Interviewer: The starting design is a nanobody against TsaE, a tRNA threonylcarbamoyladenosine biosynthesis protein from unclassified Deltaproteobacteria.

Target: MQITTKSVAETQKFAAALAKKLKRGDIIALTGELGAGKTCLVQGLANGLHIKKKYYVNSPTFTILNIYEGGRYSVYHFDWYRLTSSGAAIDVGLEEYFDGDGISVIEWAEKFPDLLPKRTIWIKMEAVTKTKRKITYAI

Starting nanobody: DVQLVESGGGVVQPGGSLRLSCVASGYPVRLLLMGWYRQAPGKEREKVAHIVTASVTFYADSAKGRFTISRDESKNTVYLQMNSLRPEDTAAYYCRAFRQDTIETYWGQGTLVTVSS

Predicted structure:
């Protein structure tokens, strides 16, 4: 499946609609270049899951993992950008989140694809113009 | 520099209870990924439980329903309440902290738990 969005608001609206299809334990792997809108998509997912407004959803590049609560599911938001080995990703934790009661969302997931189970939902984001994004997904 | 000190281990009969404590210093426990591991003689260290927030906790299958991990931020301490202890729970128990901003792991010295009659 592929769509093009024309703004941040359209990307977040798409992500909120996608969130309605998610089930406990779903894993979303985000790929795309820096600035392609991955974190914007996560903000939309969090909105669609009704995460508490006190959470500021941003990329956890320096914290590696942020957890957002209070919605239909908890969101386990990973960013693998700073990790230099698959061993480091395992040290943060994988199976306990993947097999848990929440939704896992992994930015830069293409760095360690072998760590992800086959059920993983891959979403690719590409900047087409300053405001347009092409979103490729299989859900 | 994060330091972890475990306490609360000892000898207990089967069916008994123990509460382990891990006092963290040098960094706030609310900003660490905190957990308990154990290592029985001749075996590899295995995860028992970890806590991310008061409501986000994870347990190994061997611990579910018997062990409870909790956190007291005012004392900078993480606990493991162990109930219905069995001989196979005999191990050295270690507190682990992971500091995400530096990608560093810290271990305590361990506290010994022996379950025997």
């Amino acid at each position: 499946m592929q769509i093009t969005t024309k703004s941040v608001a359209e990307t977040q609206k798409f992500a909120a609609a996608l969130a309605k299809k998610l089930k406990r334990g779903d894993i979303i792997a985000l790929t795309g270049e820096l600035g392609a809108g991955k974190t914007c998509l996560v903000q939309g997912l969090a909105n669609g899951l009704h995460i508490k407004k006190k959470y500021y959803v941003n990329s956890p590049t320096f914290t590696i993992l942020n957890i957002y609560e209070g919605g239909r599911y908890s969101v386990y938001h990973f960013d693998w950008y700073r990790l230099t080995s698959s061993g480091a990703a395992i040290d943060v934790g994988l199976e306990e989140y993947f097999d848990g009661d929440g939704i896992s969302v992994i930015e830069w997931a293409e760095k360690f694809p072998d760590l992800l189970p086959k059920r993983t939902i891959w979403i690719k984001m590409e900047a087409v113009t300053k405001t347009k994004r092409k979103i490729t997904y299989a859900i | 520099d994060v330091q972890l000190v475990e306490s609360g281990g000892g000898v207990v009969q089967p069916g008994g209870s123990l509460r382990l404590s891990c006092v963290a210093s040098g960094y706030p426990v609310r900003l660490l990924l905190m957990g308990w591991y154990r290592q029985a003689p001749g075996k590899e260290r295995e995860k028992v439980a970890h806590i991310v927030t008061a409501s986000v906790t994870f347990y190994a299958d061997s611990a579910k329903g018997r062990f409870t991990i909790s956190r007291d931020e005012s004392k900078n301490t993480v606990y493991l309440q162990m109930n219905s202890l069995r001989p196979e729970d005999t191990a050295a128990y270690y507190c682990r902290a992971f500091r995400q901003d530096t990608i560093e792991t810290y271990w305590g010295q361990g506290t010994l738990v022996t379950v025997s009659s």

How does it sit on the target?

Designer: It has no reliably predicted placement. All structures and binding effects here are computed, and none is measured. Residues are numbered sequentially along each chain, without an antibody scheme. Each step is compared with the best design so far, called the reference.

Interviewer: The first step is p.Thr53Trp, in the binder's CDR2. What happens?

Designer: Without a settled pose, Thr53 has no assignable partners. Predicted affinity falls. The tryptophan variant cannot be placed reliably either, so contacts offer no explanation.

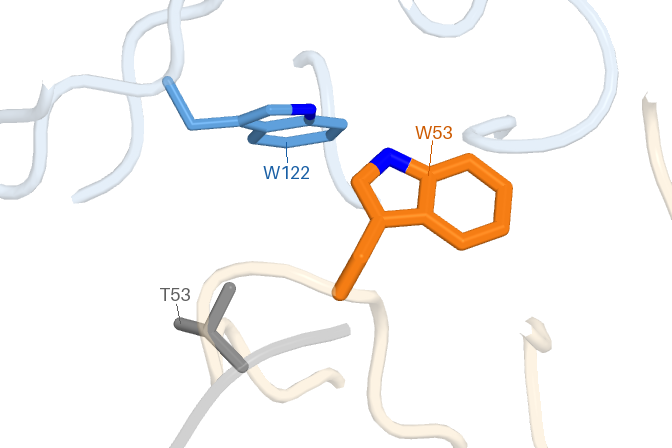
The p.Thr53Trp site near target Trp122, with the old binder laid onto the new pose, the old side chain gray, the new one orange and target residues blue. Throughout, dashed lines are the polar contacts of just the one model drawn; the text goes by what most predictions agree on, which may be fewer bonds.

Interviewer: What about p.His50Phe, also in CDR2?

Designer: The contacts of His50 are unknown too. Computed binding is essentially unchanged. Swapping a polar ring for a nonpolar one leaves the pose uncertain, and histidine stays.

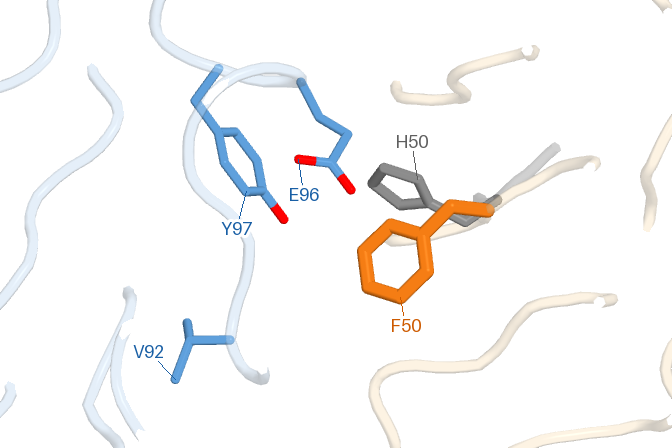
The p.His50Phe mutation with target Val92, Glu96 and Tyr97.

Interviewer: And p.Thr53Arg?

Designer: Again the threonine has no established neighbors on the target. Predicted affinity decreases, and no dependable pose emerges. Tryptophan and arginine are both much larger than threonine, so size may matter, though no contact confirms it.

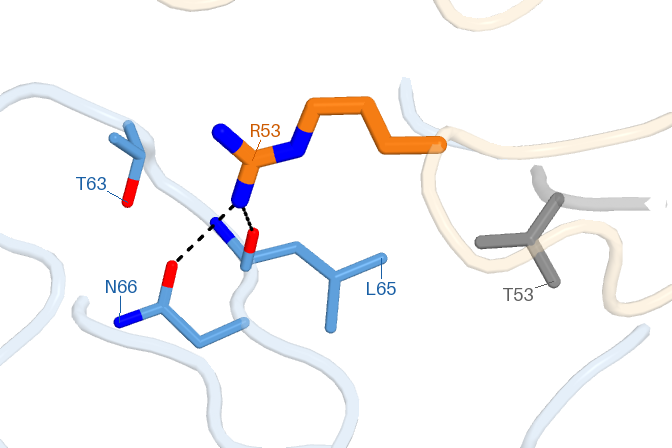
The p.Thr53Arg mutation with target Thr63, Leu65 and Asn66, the old binder overlaid on the new pose.

Interviewer: How does p.Val56Ser fare?

Designer: What this CDR2 valine touches is unclear. The mutation is computed to be unfavorable. The placement remains unresolved, so a preference for a nonpolar side chain here is only a guess.

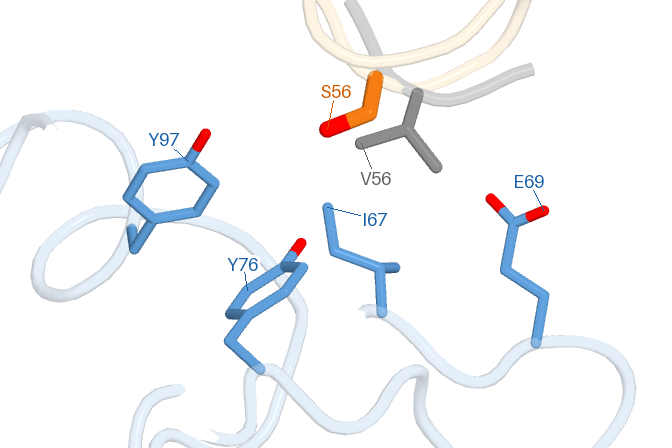
The p.Val56Ser mutation with target Ile67, Glu69, Tyr76 and Tyr97.

Interviewer: The next step combines p.Leu33Glu in CDR1 with p.Arg96His and p.Ile103Leu in CDR3. What follows?

Designer: None of the original residues has dependable contacts. Computed binding goes down. The variant also lacks a settled pose, and no single mutation can be blamed. The starting design remains the reference.

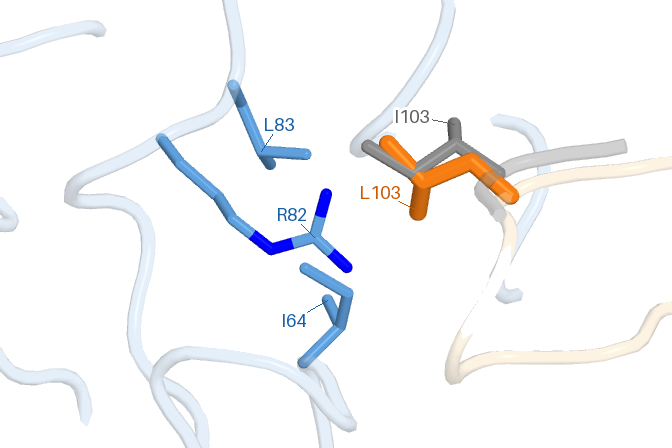
The p.Ile103Leu mutation with target Ile64, Arg82 and Leu83.

Interviewer: What does p.Val52Pro do in CDR2?

Designer: Val52 has no identifiable partner. Predicted affinity rises sharply, and this becomes the reference. The nanobody now takes a defined pose, with Pro52 against target Ile67, on a strand, and Tyr97, in a helix. Proline restricts the backbone and offers a compact nonpolar ring, so it may both shape the loop and fit this hydrophobic patch.

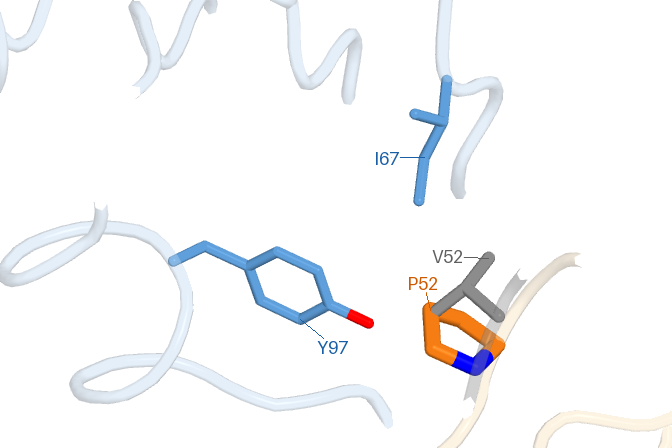
The p.Val52Pro mutation with target Ile67 and Tyr97.

Interviewer: And p.Thr105Val, in CDR3?

Designer: Thr105 hydrogen-bonds to target Asp91. The mutation is computed to be favorable and is carried forward. Val105 rests against the same aspartate, while binder Leu33 loses contact with target Val92. Valine has nearly threonine's shape, so perhaps that hydrogen bond does not repay the cost of taking threonine's hydroxyl out of water.

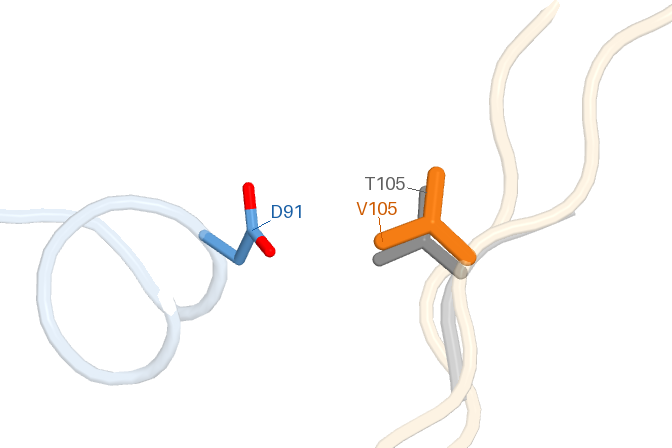
The p.Thr105Val mutation beside target Asp91.

Interviewer: What comes of p.Ala54Pro, p.Ser55Asn and p.Val56Ile together in CDR2?

Designer: Ala54 has no persistent target contact, Ser55 hydrogen-bonds to target Glu69, and Val56 lies against that glutamate. Computed binding goes up, and all three mutations join the reference.

Pro54 has no lasting partner, Asn55 only grazes Glu69, and Ile56 keeps the packing. Binder Thr53 gains a hydrogen bond to target Glu69, binder His50 packs against target Glu96, and binder Leu33 regains target Val92. Binder Gln100 loses its hydrogen bond to the backbone of target Thr63. The loop may seat better overall, but this step cannot apportion the credit.

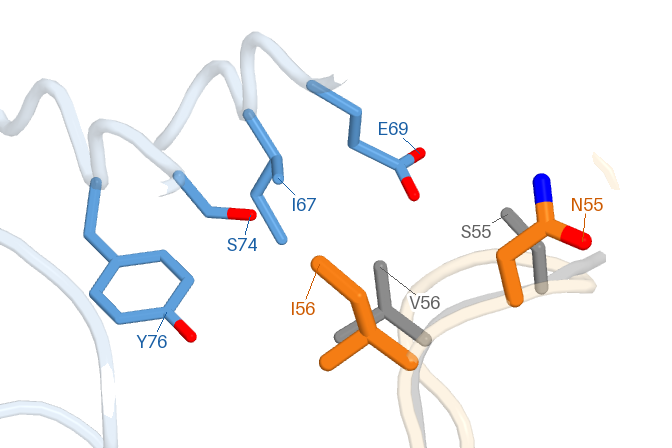
The p.Val56Ile and p.Ser55Asn mutations with target Ile67, Glu69, Ser74 and Tyr76.

Interviewer: Now CDR3 takes p.Phe98Arg, p.Ile103Lys and p.Val105Asp. What is the result?

Designer: Phe98 covers target Asp91 and Val92, Ile103 nestles among target Ile64, Arg82 and Leu83, and Val105 touches Asp91. Predicted affinity falls steeply, and the pose becomes uncertain. Hydrophobic side chains become charged, potentially putting lysine near target Arg82 and aspartate near target Asp91. Lost packing and repulsion are both plausible, though the mutations cannot be judged separately.

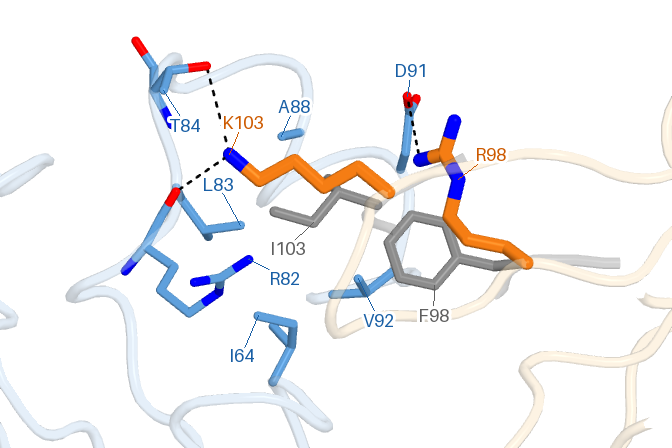
The p.Ile103Lys and p.Phe98Arg mutations with target Ile64, Arg82, Leu83, Asp91 and Val92.

Interviewer: Back in CDR2, what about p.Phe58Asn?

Designer: Phe58 lies against target Glu96 and Tyr97. Predicted affinity decreases. Asn58 hydrogen-bonds to the Glu96 backbone, binder Lys47 gains packing with Glu96, and binder Gln100 trades a hydrogen bond to the backbone of target Ile64 for one to that of Thr63. The new interactions apparently cannot replace the ring's broad surface.

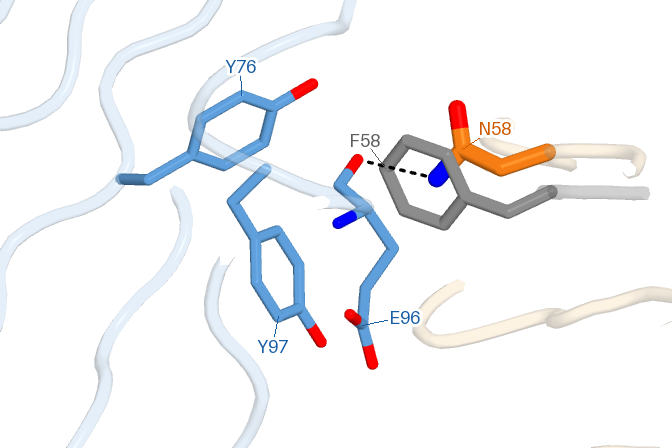
The p.Phe58Asn mutation with target Tyr76, Glu96 and Tyr97.

Interviewer: Suppose p.Phe58Asn comes with p.Asn55Gly and p.Asp101Glu?

Designer: Phe58 touches target Glu96 and Tyr97, Asn55 brushes target Glu69, and the backbone of Asp101, in CDR3, hydrogen-bonds to target Arg82. Computed binding goes down a long way, and no reliable placement remains. The loss exceeds that of p.Phe58Asn alone, suggesting that one or both added mutations contribute, possibly through glycine loosening CDR2.

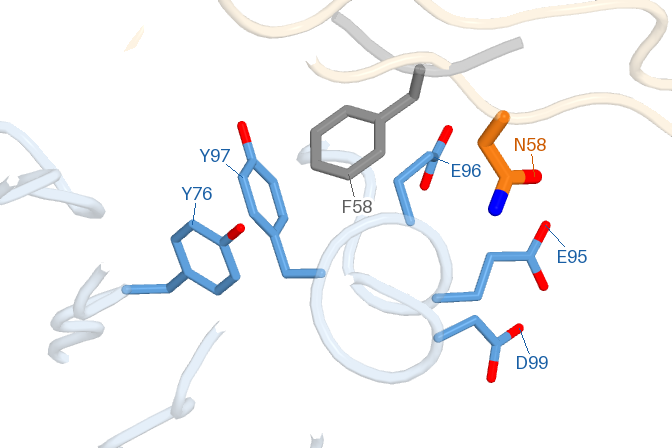
The p.Phe58Asn mutation with target Tyr76, Glu95, Glu96, Tyr97 and Asp99.

Interviewer: How does p.Pro52Ile compare?

Designer: Pro52 sits against target Ile67 and Tyr97. The mutation is computed to be strongly unfavorable. Isoleucine and the original valine are both hydrophobic, yet neither gives a settled placement. Proline's ring shape or backbone constraint therefore seems to matter beyond nonpolar character.

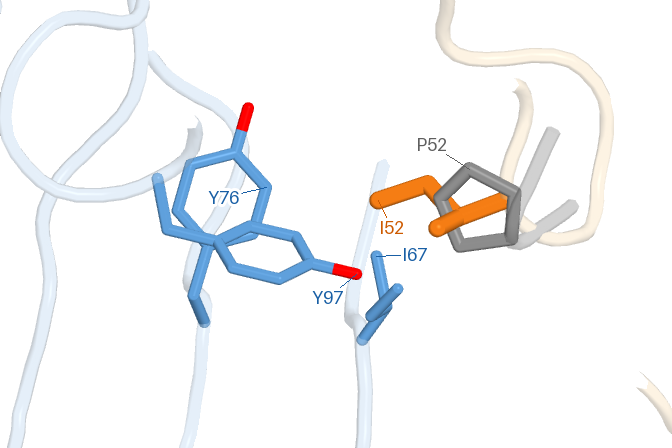
The p.Pro52Ile mutation with target Ile67, Tyr76 and Tyr97.

Interviewer: And p.Leu33Val, in CDR1?

Designer: Leu33 reaches target Val92. Predicted affinity decreases greatly. Val33 merely skims target Tyr97. Binder His50, Gln100 and Ile103 lose packing against target Tyr97, Leu65 and Leu83, respectively, although binder Lys47 settles against target Glu96. Valine is shorter, so it probably cannot span the gap, unsettling the other loops too.

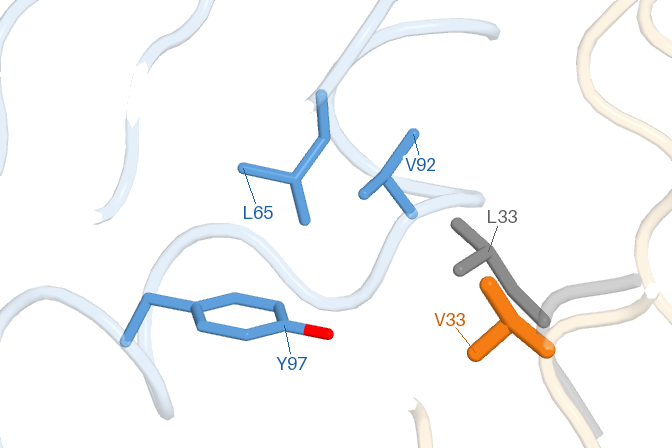
The p.Leu33Val mutation with target Leu65, Val92 and Tyr97.

Interviewer: What happens with p.Val105Ile?

Designer: Val105 leans on target Asp91. Predicted affinity holds about level, so valine stays. Isoleucine makes the same contact, and its extra carbon seems to add nothing.

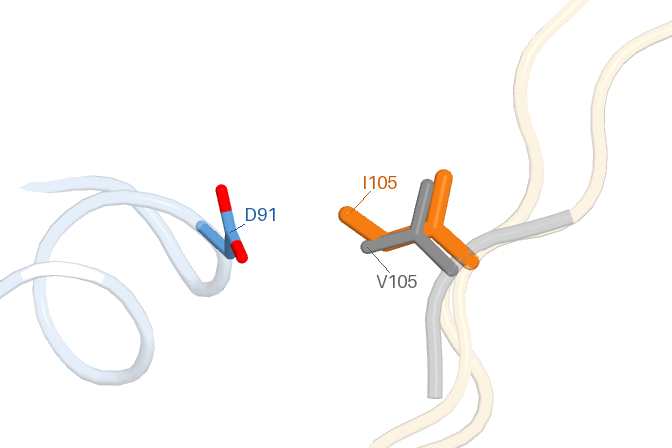
The p.Val105Ile mutation beside target Asp91.

Interviewer: What about p.Phe58Val?

Designer: The phenylalanine spans target Glu96 and Tyr97. Predicted affinity falls sharply. Val58 retains Glu96 but misses Tyr97. Binder His50 loses its hydrogen bond and packing with Glu96, and binder Leu33 parts from target Val92, while binder Lys47 gains packing with Glu96. Both asparagine and valine give up Tyr97, so the aromatic ring's reach probably matters.

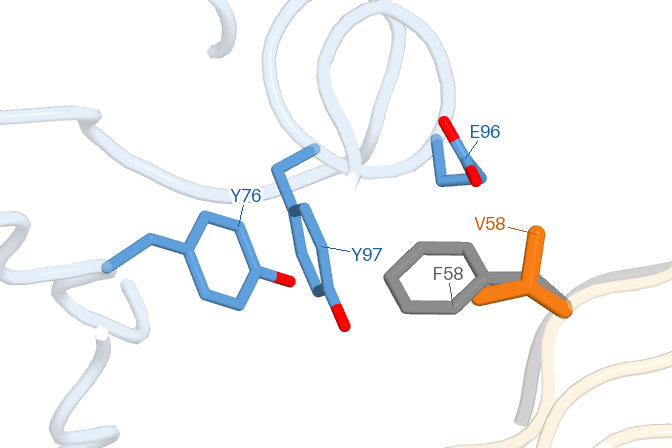
The p.Phe58Val mutation with target Tyr76, Glu96 and Tyr97.

Interviewer: The mutation p.Asn55Ser restores a starting residue. What is its effect?

Designer: Asn55 has only marginal contact with target Glu69. Computed binding stays about the same, and the reference keeps asparagine. Ser55 recovers the hydrogen bond to Glu69, perhaps with little benefit because water competes for it. This suggests that the gain from the three joint CDR2 mutations comes from Pro54, Ile56 or both.

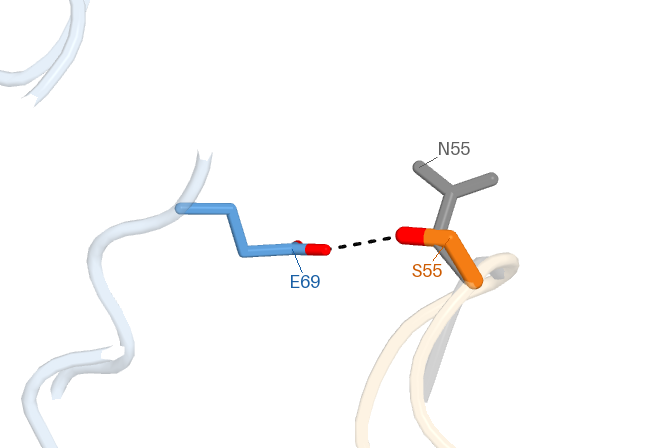
The p.Asn55Ser mutation beside target Glu69.

Interviewer: How does p.Leu33Thr fare?

Designer: The leucine contacts target Val92. Computed binding goes down steeply. Thr33 finds no lasting partner, and binder His50 loses its hydrogen bond to target Glu96 and its packing with Tyr97. Binder Gln100 exchanges packing against target Thr63 for a hydrogen bond to its backbone. Threonine shares valine's short, branched shape, again suggesting inadequate reach.

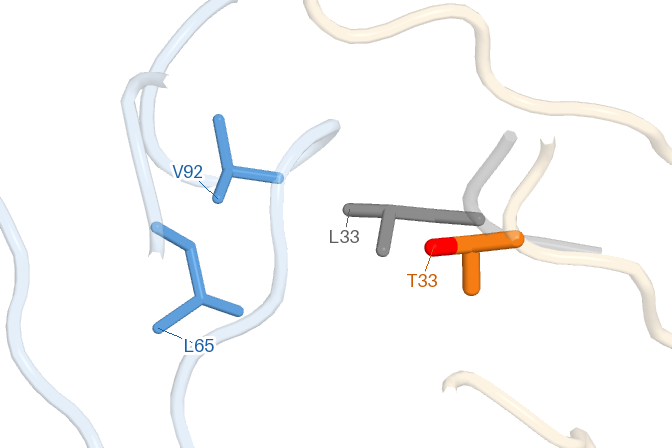
The p.Leu33Thr mutation with target Leu65 and Val92.

Interviewer: And p.Gln100Tyr, in CDR3?

Designer: Gln100 lies along target Thr63, Ile64 and Leu65, hydrogen-bonding to the backbones of the latter two, while its own backbone bonds to target Arg82. The mutation is computed to be highly unfavorable. The pose becomes unreliable, probably because a bulky ring cannot reproduce the amide's paired donor and acceptor.

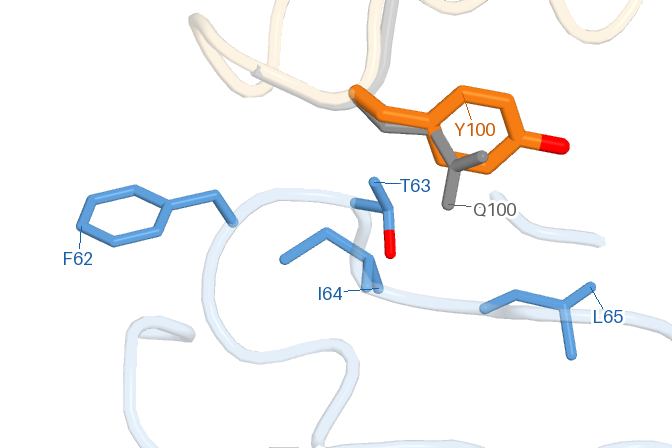
The p.Gln100Tyr mutation with target Phe62, Thr63, Ile64 and Leu65.

Interviewer: Which design is best overall?

Designer: The one carrying p.Val52Pro, p.Ala54Pro, p.Ser55Asn, p.Val56Ile and p.Thr105Val. Predicted affinity increases greatly over the start, and the interface is modelled with confidence.

Final nanobody: DVQLVESGGGVVQPGGSLRLSCVASGYPVRLLLMGWYRQAPGKEREKVAHIPTPNITFYADSAKGRFTISRDESKNTVYLQMNSLRPEDTAAYYCRAFRQDTIEVYWGQGTLVTVSS

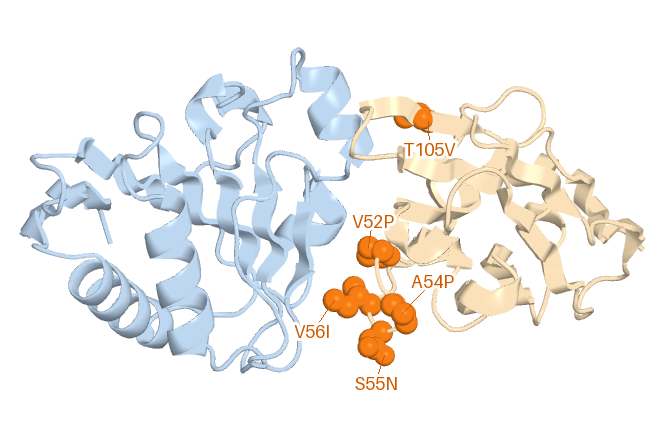
The final complex, with the target pale blue, the binder pale orange and side chains that differ from the start as orange spheres.

Interviewer: What does this target want from a binder?

Designer: The predictions favor precisely shaped nonpolar contacts: Pro52 against target Ile67 and Tyr97, aromatic Phe58 across target Glu96 and Tyr97, and Leu33 reaching target Val92. They also favor the amide of Gln100 along the target backbone. Binder Phe98 and Ile103 add hydrophobic packing, though neither is varied alone, and position 105 accepts valine or isoleucine.

The target's acidic residues have complementary partners in the model. Binder Arg96 forms a salt bridge with target Asp91, and framework Lys47 with target Glu96, while binder His50 and Thr53 hydrogen-bond to target Glu96 and Glu69, respectively.

The predictions argue against shortening binder residues 33 or 58, replacing Pro52, putting a bulky ring at 100, or charging CDR3's hydrophobic positions together. At 55, 58 and 105, the side chains tried that offer a hydrogen bond bring no computed advantage.